# Redesigning a helical minibinder against a bacterial sorting domain

The target is a secretion system C-terminal sorting domain-containing protein from Bacteria candidate phyla, and the chain used here may be only one domain of it.

Target sequence: MPEVEQERGWDLGWLSFTNPTDGNLKVRYAYQRPTNLGIVGYDVQGRNCFSFHRRLSGQGTIGLDLTRLPEGVYLLRITEGDHQRIEKLVLLK

The binder is an 85-residue helical minibinder.

Starting design: SRRERQLERDIERIFAKYGLPERAAERLGRAAIRARNDREFLEAAADIVIEVERRQDGNLSEEDAMYIVSVLKELLPAFQRYMAQ

The structures here are predictions, and the labels for better or worse binding come from scoring those predicted interfaces, not from experiments.

In the starting model, the binder laid helices 3 and 4 against the target's strands. On helix 3, L42 met the target's V44 and V73, D47 formed a salt bridge with K88, and I50 covered I86 through K88. R39 and E43 sat near L92 and V90. On helix 4, I68 rested against L75 and I86, V69 touched the loop residues V44, Q45 and G46, A65 and M66 met Y42, and E62 lay on R77. The target surface is therefore mixed: a greasy patch (Y42, V44, V73, L75, I86) bordered by charged residues (R77, E87, K88). Each variant below was built on the running best and compared with it.

## 1. R39I, I50D, L60H

Changing R39I, I50D and L60H together gave a large predicted loss, so the starting design remained the running best. I50, in helix 3, had covered the target's I86, E87 and K88; D50 had no steady contact. I39 still reached L92 and added E71 and G72, while H60, in the loop before helix 4, touched R85 and I86. Replacing a greasy side chain with a charged one beside I86 probably contributed, but the three changes were not separated.

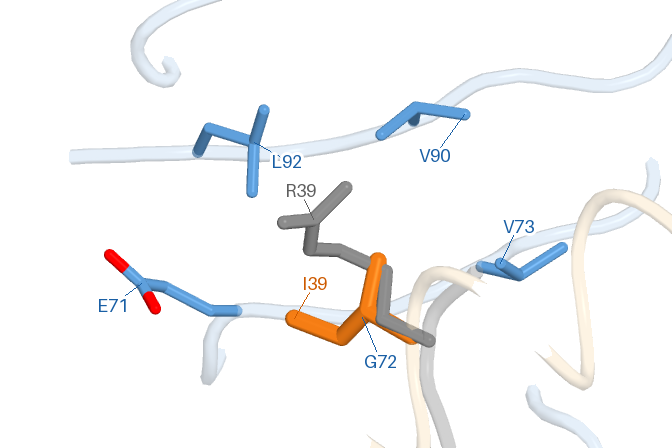
Close-up of R39I, with the old side chain in gray, the new one in orange and the target's E71, G72, V73, V90 and L92 in blue. Here and below, any dashes link polar atoms that lie close in one sampled model; some don't hold up in repeat predictions, and the text doesn't count them.

## 2. D47S

D47S, a single change in helix 3, was predicted to be strongly deleterious, and the running best stayed as it was. D47 had lain against the target's K88 and formed a salt bridge with it. Serine carries no charge and cannot replace that pairing, which is the likely reason for the loss. The model no longer placed the binder reliably, so any new contacts of S47 cannot be read.

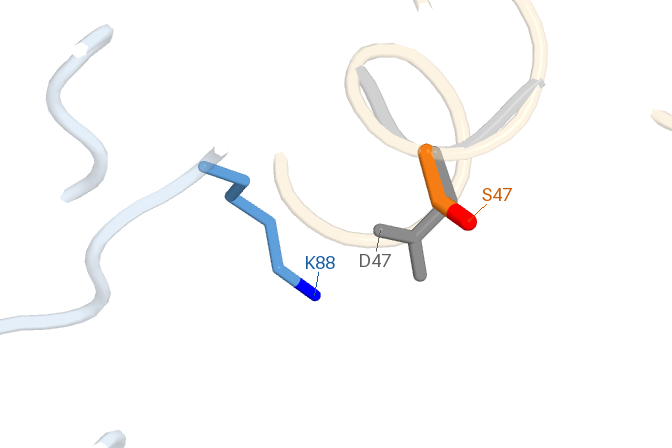
Close-up of D47S beside the target's K88, with the variant laid onto the earlier design's pose.

## 3. D47E, R54Y, I68V

The next variant combined D47E, R54Y and I68V, and it was far inferior by the score; the running best did not change. D47E kept the negative charge facing the target's K88 on a longer side chain. R54Y, near the end of helix 3, replaced a positive charge that had only grazed I86 and E87 with an aromatic ring. I68V trimmed a greasy residue that touched L75 and I86. The predicted placement was unreliable, and nothing shows which change did the harm.

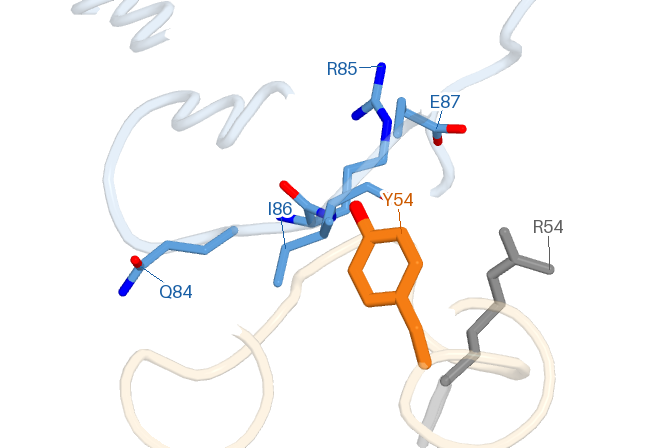
Close-up of R54Y near the target's Q84, R85, I86 and E87, with the variant laid onto the earlier design's pose.

## 4. E26R, A32G, R54E

With E26R, A32G and R54E, the prediction was again a large loss, and the starting design was kept. Positions 26 and 32 are in helix 2 and had no steady target contact before or after. E54 gained a salt bridge with the target's K88, as its negative charge allows. Elsewhere, L42 lost V44 and A65 lost Y42. Those losses may have outweighed the new charge pair, but the contacts do not show which change caused them.

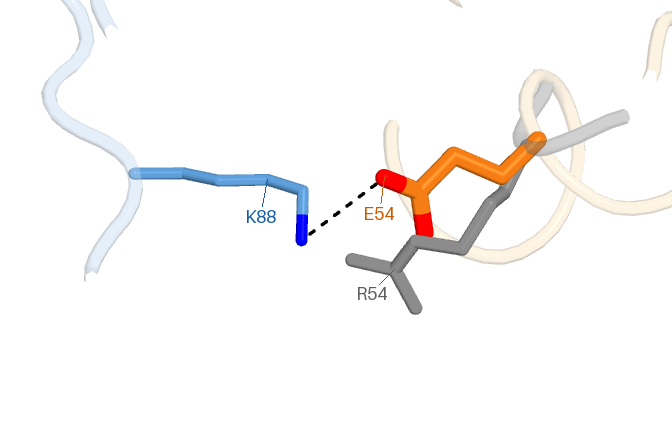
Close-up of R54E and the target's K88, with the old binder laid onto the new pose.

## 5. V69I

V69I, a single change in helix 4, brought a plain predicted gain and became the new running best. V69 had touched the target's V44, Q45 and G46. The larger I69 kept V44 and G46 and added Y42 and L75, so it covered more of the greasy patch, a likely reason for the gain. Q45 was taken up by K73, one helical turn further along, while A65 lost its contact with Y42.

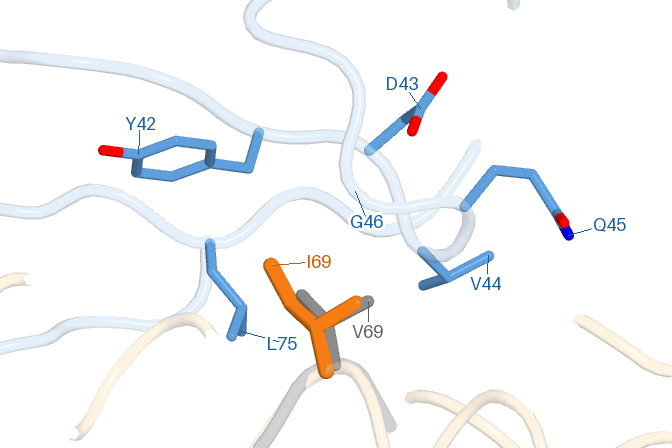
Close-up of V69I with the target's Y42, D43, V44, Q45, G46 and L75.

## 6. I50F, N59G, S61L

Making I50F, N59G and S61L together was predicted to be strongly deleterious, leaving the V69I design as the running best. In that design, I50 covered the target's I86 and K88, and the side chain of N59, in the loop, hydrogen-bonded to the backbone of Q84. S61 made only slight contact with R77, Q84 and I86. Glycine has no side chain to make the N59 bond, which may have hurt. The pose was not reliable, so the effects of F50 and L61 remain unknown.

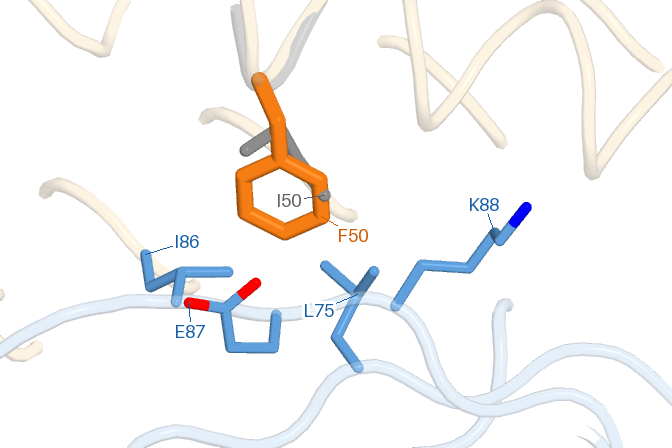
Close-up of I50F near the target's L75, I86, E87 and K88, with the variant laid onto the earlier design's pose.

## 7. L42F, L60I, K73F

L42F, L60I and K73F were tested together and scored as a large loss, so the running best stood. The contacts do not explain this. F42 kept the target's V44 and V73 and added L75. I60 retained the backbone-to-backbone hydrogen bond with Q84 and touched Q84, R85 and I86. F73 still met Q45, though without lysine's positive charge, and N59 gained H83. More contact did not mean a better prediction here.

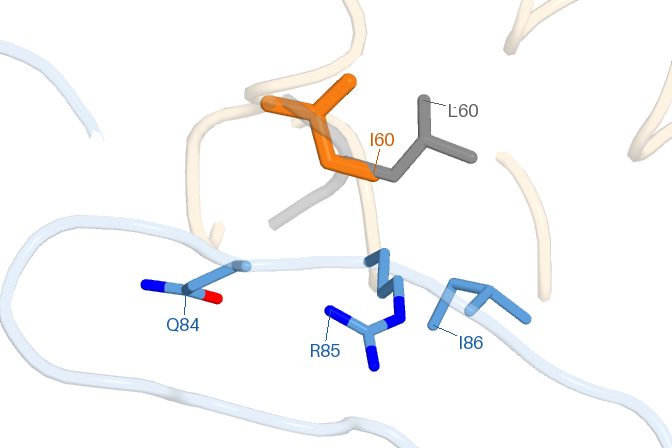
Close-up of L60I with the target's Q84, R85 and I86.

## 8. E43Q, L60F, E62Q

The combination E43Q, L60F and E62Q was far inferior to the running best, which was retained. Two of the changes removed negative charge: E43 had met the target's V90, and E62 had lain on R77. The third put an aromatic ring where L60 had touched I86. As the new pose could not be trusted, the contacts offer no explanation, and the loss cannot be assigned to any one position.

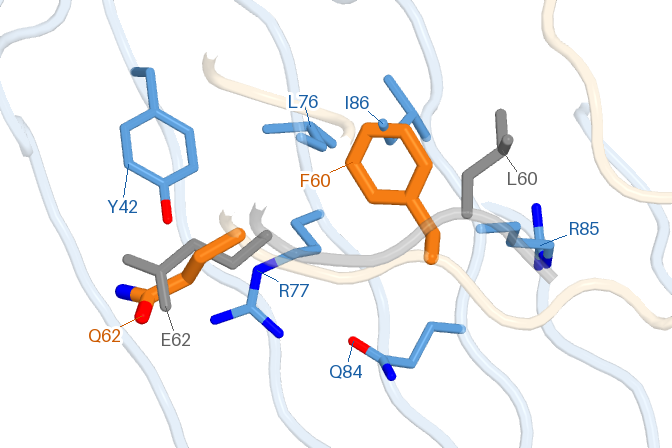
Close-up of L60F and E62Q near the target's Y42, L76, R77, Q84, R85 and I86, with the variant laid onto the earlier design's pose.

## 9. A46M

A46M, in helix 3, was predicted to be neutral, and the running best was not replaced. A46 had touched only the target's K88. The longer, greasy M46 kept K88 and also reached V73, Y74 and L75. At the same time, I69 lost its contact with L75. The new methionine contacts may simply have been offset by that loss.

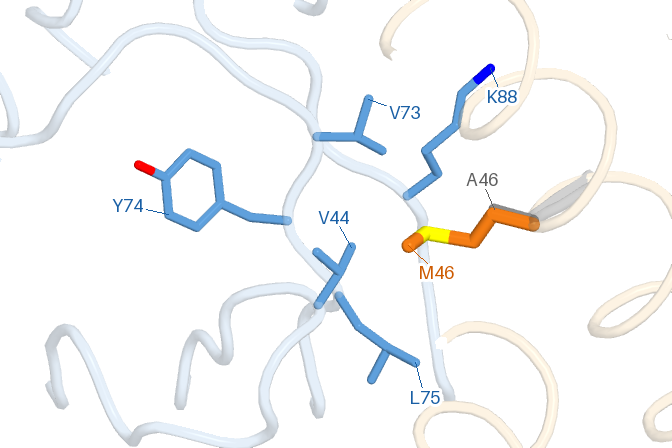
Close-up of A46M with the target's V44, V73, Y74, L75 and K88.

## 10. R54E, N59D, I69L

R54E, N59D and I69L together left the score about level, and the running best was kept. R54 had formed a salt bridge with the target's E87 and a side-chain hydrogen bond to the backbone of I86; E54 only grazed I86. D59 touched Q84 but lost the hydrogen bond N59 had made to its backbone. L69 held Y42, V44 and L75, losing only G46, while R39 gained V90. Leucine is as greasy as isoleucine and similar in size, which may have helped preserve the patch.

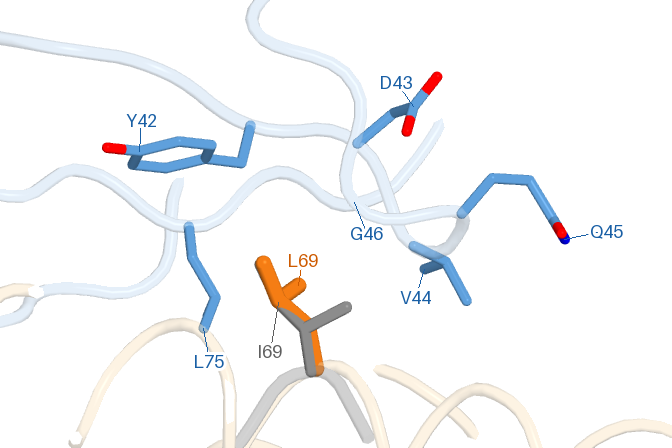
Close-up of I69L with the target's Y42, D43, V44, Q45, G46 and L75.

## 11. R39K, A46L, L60I

For R39K, A46L and L60I, the predicted result was a large loss, and the V69I design stayed in place. R39 had met the target's L92, A46 had met K88, and L60 had touched I86 while its backbone bonded to that of Q84. All three changes are chemically mild: lysine keeps the positive charge, and leucine and isoleucine are greasy. The model gave no dependable placement, so the cause is unresolved.

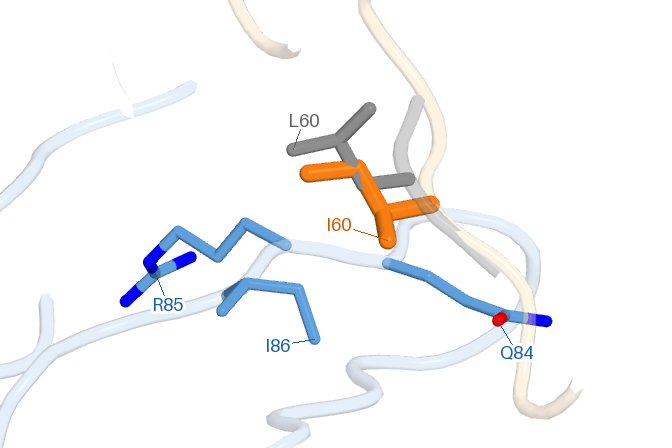
Close-up of L60I with the target's Q84, R85 and I86.

## 12. E62D, I69F, K73E

E62D, I69F and K73E, all in helix 4, were together predicted to be strongly deleterious; the running best remained. E62D kept its charge on a shorter side chain opposite the target's R77. I69F put a bulky ring where isoleucine had met Y42, V44, G46 and L75. K73E reversed the charge beside Q45. The flat, larger ring may have fitted the patch poorly, but the pose was unreliable and the changes were not tested apart.

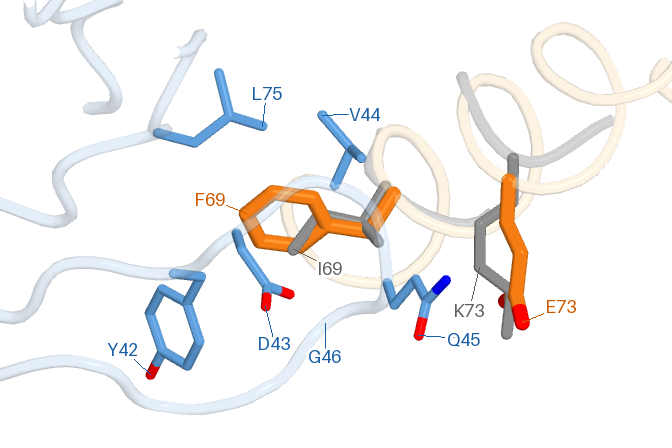
Close-up of I69F and K73E with the target's Y42, D43, V44, Q45, G46 and L75.

## 13. I68T

I68T, a single change in helix 4, was inferior by a plain margin and was not carried forward. I68 had bridged the target's L75 and I86. T68 kept L75 but lost I86, and a new contact between L72 and L75 did not restore the score. Threonine is smaller and more polar, so it probably covered this greasy surface less well.

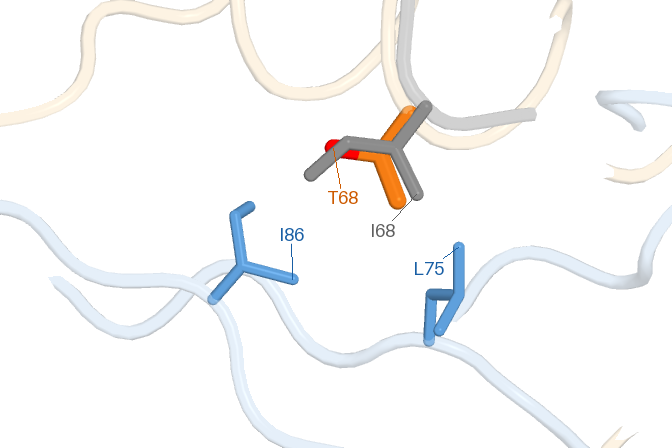
Close-up of I68T with the target's L75 and I86.

## 14. E43K

E43K, alone in helix 3, produced a large predicted loss, and the running best was unchanged. E43 had rested on the target's V90. In the variant, the binder settled in a different pose, with K43 only lightly contacting P2, N19 and P20. The target's K88 lies close to the original site, so repulsion between like charges is a plausible reason.

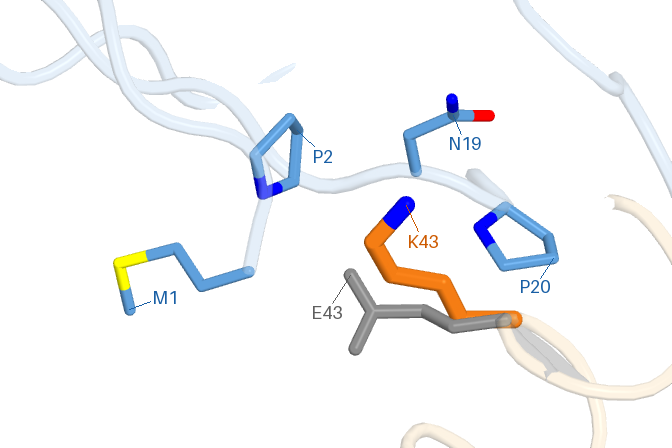
Close-up of E43K near the target's M1, P2, N19 and P20, with the old binder laid onto the new pose.

## 15. E43S, E62K, K73R

E43S, E62K and K73R together gave a plain predicted gain, and this variant became the running best. S43 gave up V90 but touched the target's K88 and hydrogen-bonded to it, a role open to a small polar side chain. K62 stayed on R77 despite the like charge, and R73 kept both K73's positive charge and its contact with Q45. The gain belongs to the set, since no change was tested alone.

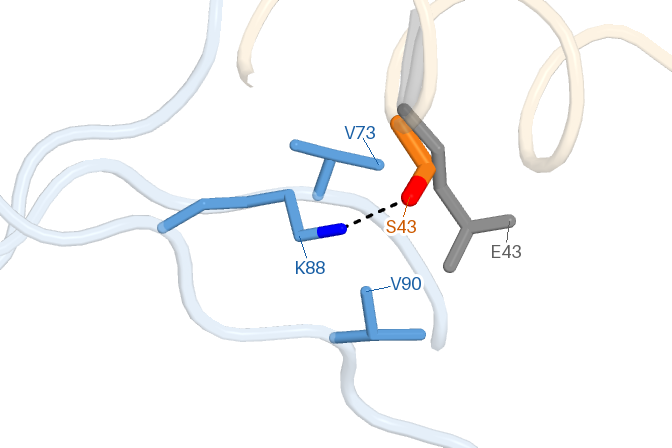
Close-up of E43S with the target's V73, K88 and V90.

## 16. L60Q

L60Q, in the loop between helices 3 and 4, was predicted to be neutral and did not replace the running best. Q60 kept the backbone-to-backbone hydrogen bond with the target's Q84 and the contact with I86. It added R85 and a side-chain hydrogen bond to the backbone of I86, and N59 gained one to the backbone of D82. Those polar gains may have made up for the loss of a greasy side chain.

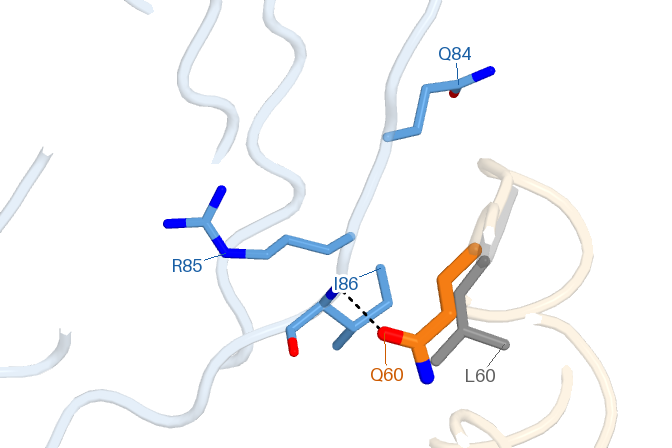
Close-up of L60Q with the target's Q84, R85 and I86.

## 17. R39H, L60Y, K62E

R39H, L60Y and K62E together scored about the same as the running best, which was kept. H39 exchanged the target's V90 and L92 for E71 and G72. Y60 touched Q84, R85 and I86, and its backbone bonded to R77, while G58 took over the backbone pairing with Q84. E62 left R77 and hydrogen-bonded to Y42; L72 gained V44. Against this, R54 lost its salt bridge with E87 and its bond to I86, and N59 lost its bond to Q84. Gains and losses appear to have balanced.

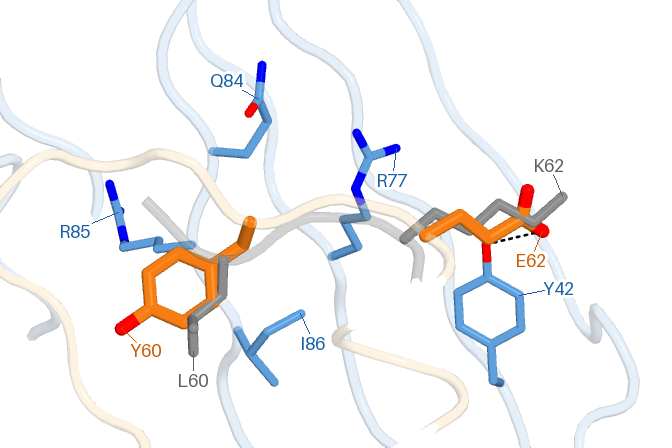
Close-up of L60Y and K62E with the target's Y42, R77, Q84, R85 and I86.

## 18. A65F, I69R, R73D

A65F, I69R and R73D were combined, with a large predicted loss, and the running best held. F65 kept the target's I86 and added Y42 and L75. R69, however, retained only G46 from isoleucine's four contacts, and D73 had no steady contact where R73 had met Q45. M66 also lost Y42, and I68 lost L75. A charged arginine in the greasy patch is a likely contributor, though the set does not isolate it.

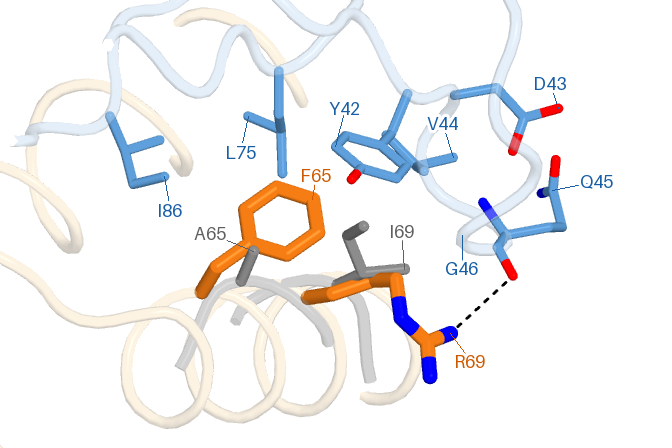
Close-up of I69R and A65F with the target's Y42, D43, V44, Q45, G46, L75 and I86.

## The final design

The overall best was the variant from section 15, which carries V69I, E43S, E62K and K73R relative to the start. It was predicted to be far superior to the starting design, with a confidently modelled interface.

Final design: SRRERQLERDIERIFAKYGLPERAAERLGRAAIRARNDREFLSAAADIVIEVERRQDGNLSKEDAMYIISVLRELLPAFQRYMAQ

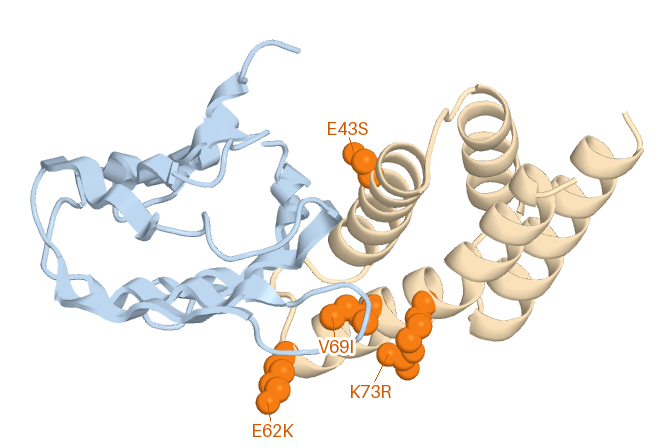
The whole final complex, with the target in pale blue, the binder in pale orange and the side chains that differ from the start shown as orange spheres.

## What this target wants from a binder

The predictions favor a greasy core with well-placed polar contacts around it. At position 69, facing the target's Y42, V44, G46 and L75, isoleucine beat valine, and leucine was tolerated within a neutral set. Phenylalanine and arginine there appeared only in losing sets. Position 68 favors isoleucine over L75 and I86; threonine alone was worse.

The target's K88 favors an acid at position 47, where serine alone brought a large loss. Glutamate there was tried only in a losing set, so it remains unsettled. Position 43, also near K88, should not be lysine; serine belonged to a winning set.

Other positions gave more freedom or less clarity. Position 46 accepted alanine or methionine. Position 60 accepted leucine or glutamine, and tyrosine within a neutral set, while its other replacements came only in losing combinations. At position 62, lysine and glutamate both appeared in designs that scored well, so a charge opposite to R77 does not seem essential. Position 73 did well with lysine or arginine near Q45, while acidic or aromatic replacements occurred only in losing sets. Position 50 held isoleucine in every design that scored well.

The main things to avoid are losing the acid opposite K88, adding a positive charge at position 43, and weakening the greasy cover over L75 and I86. Extra contacts alone are a poor guide, since some variants gained them and still scored far worse.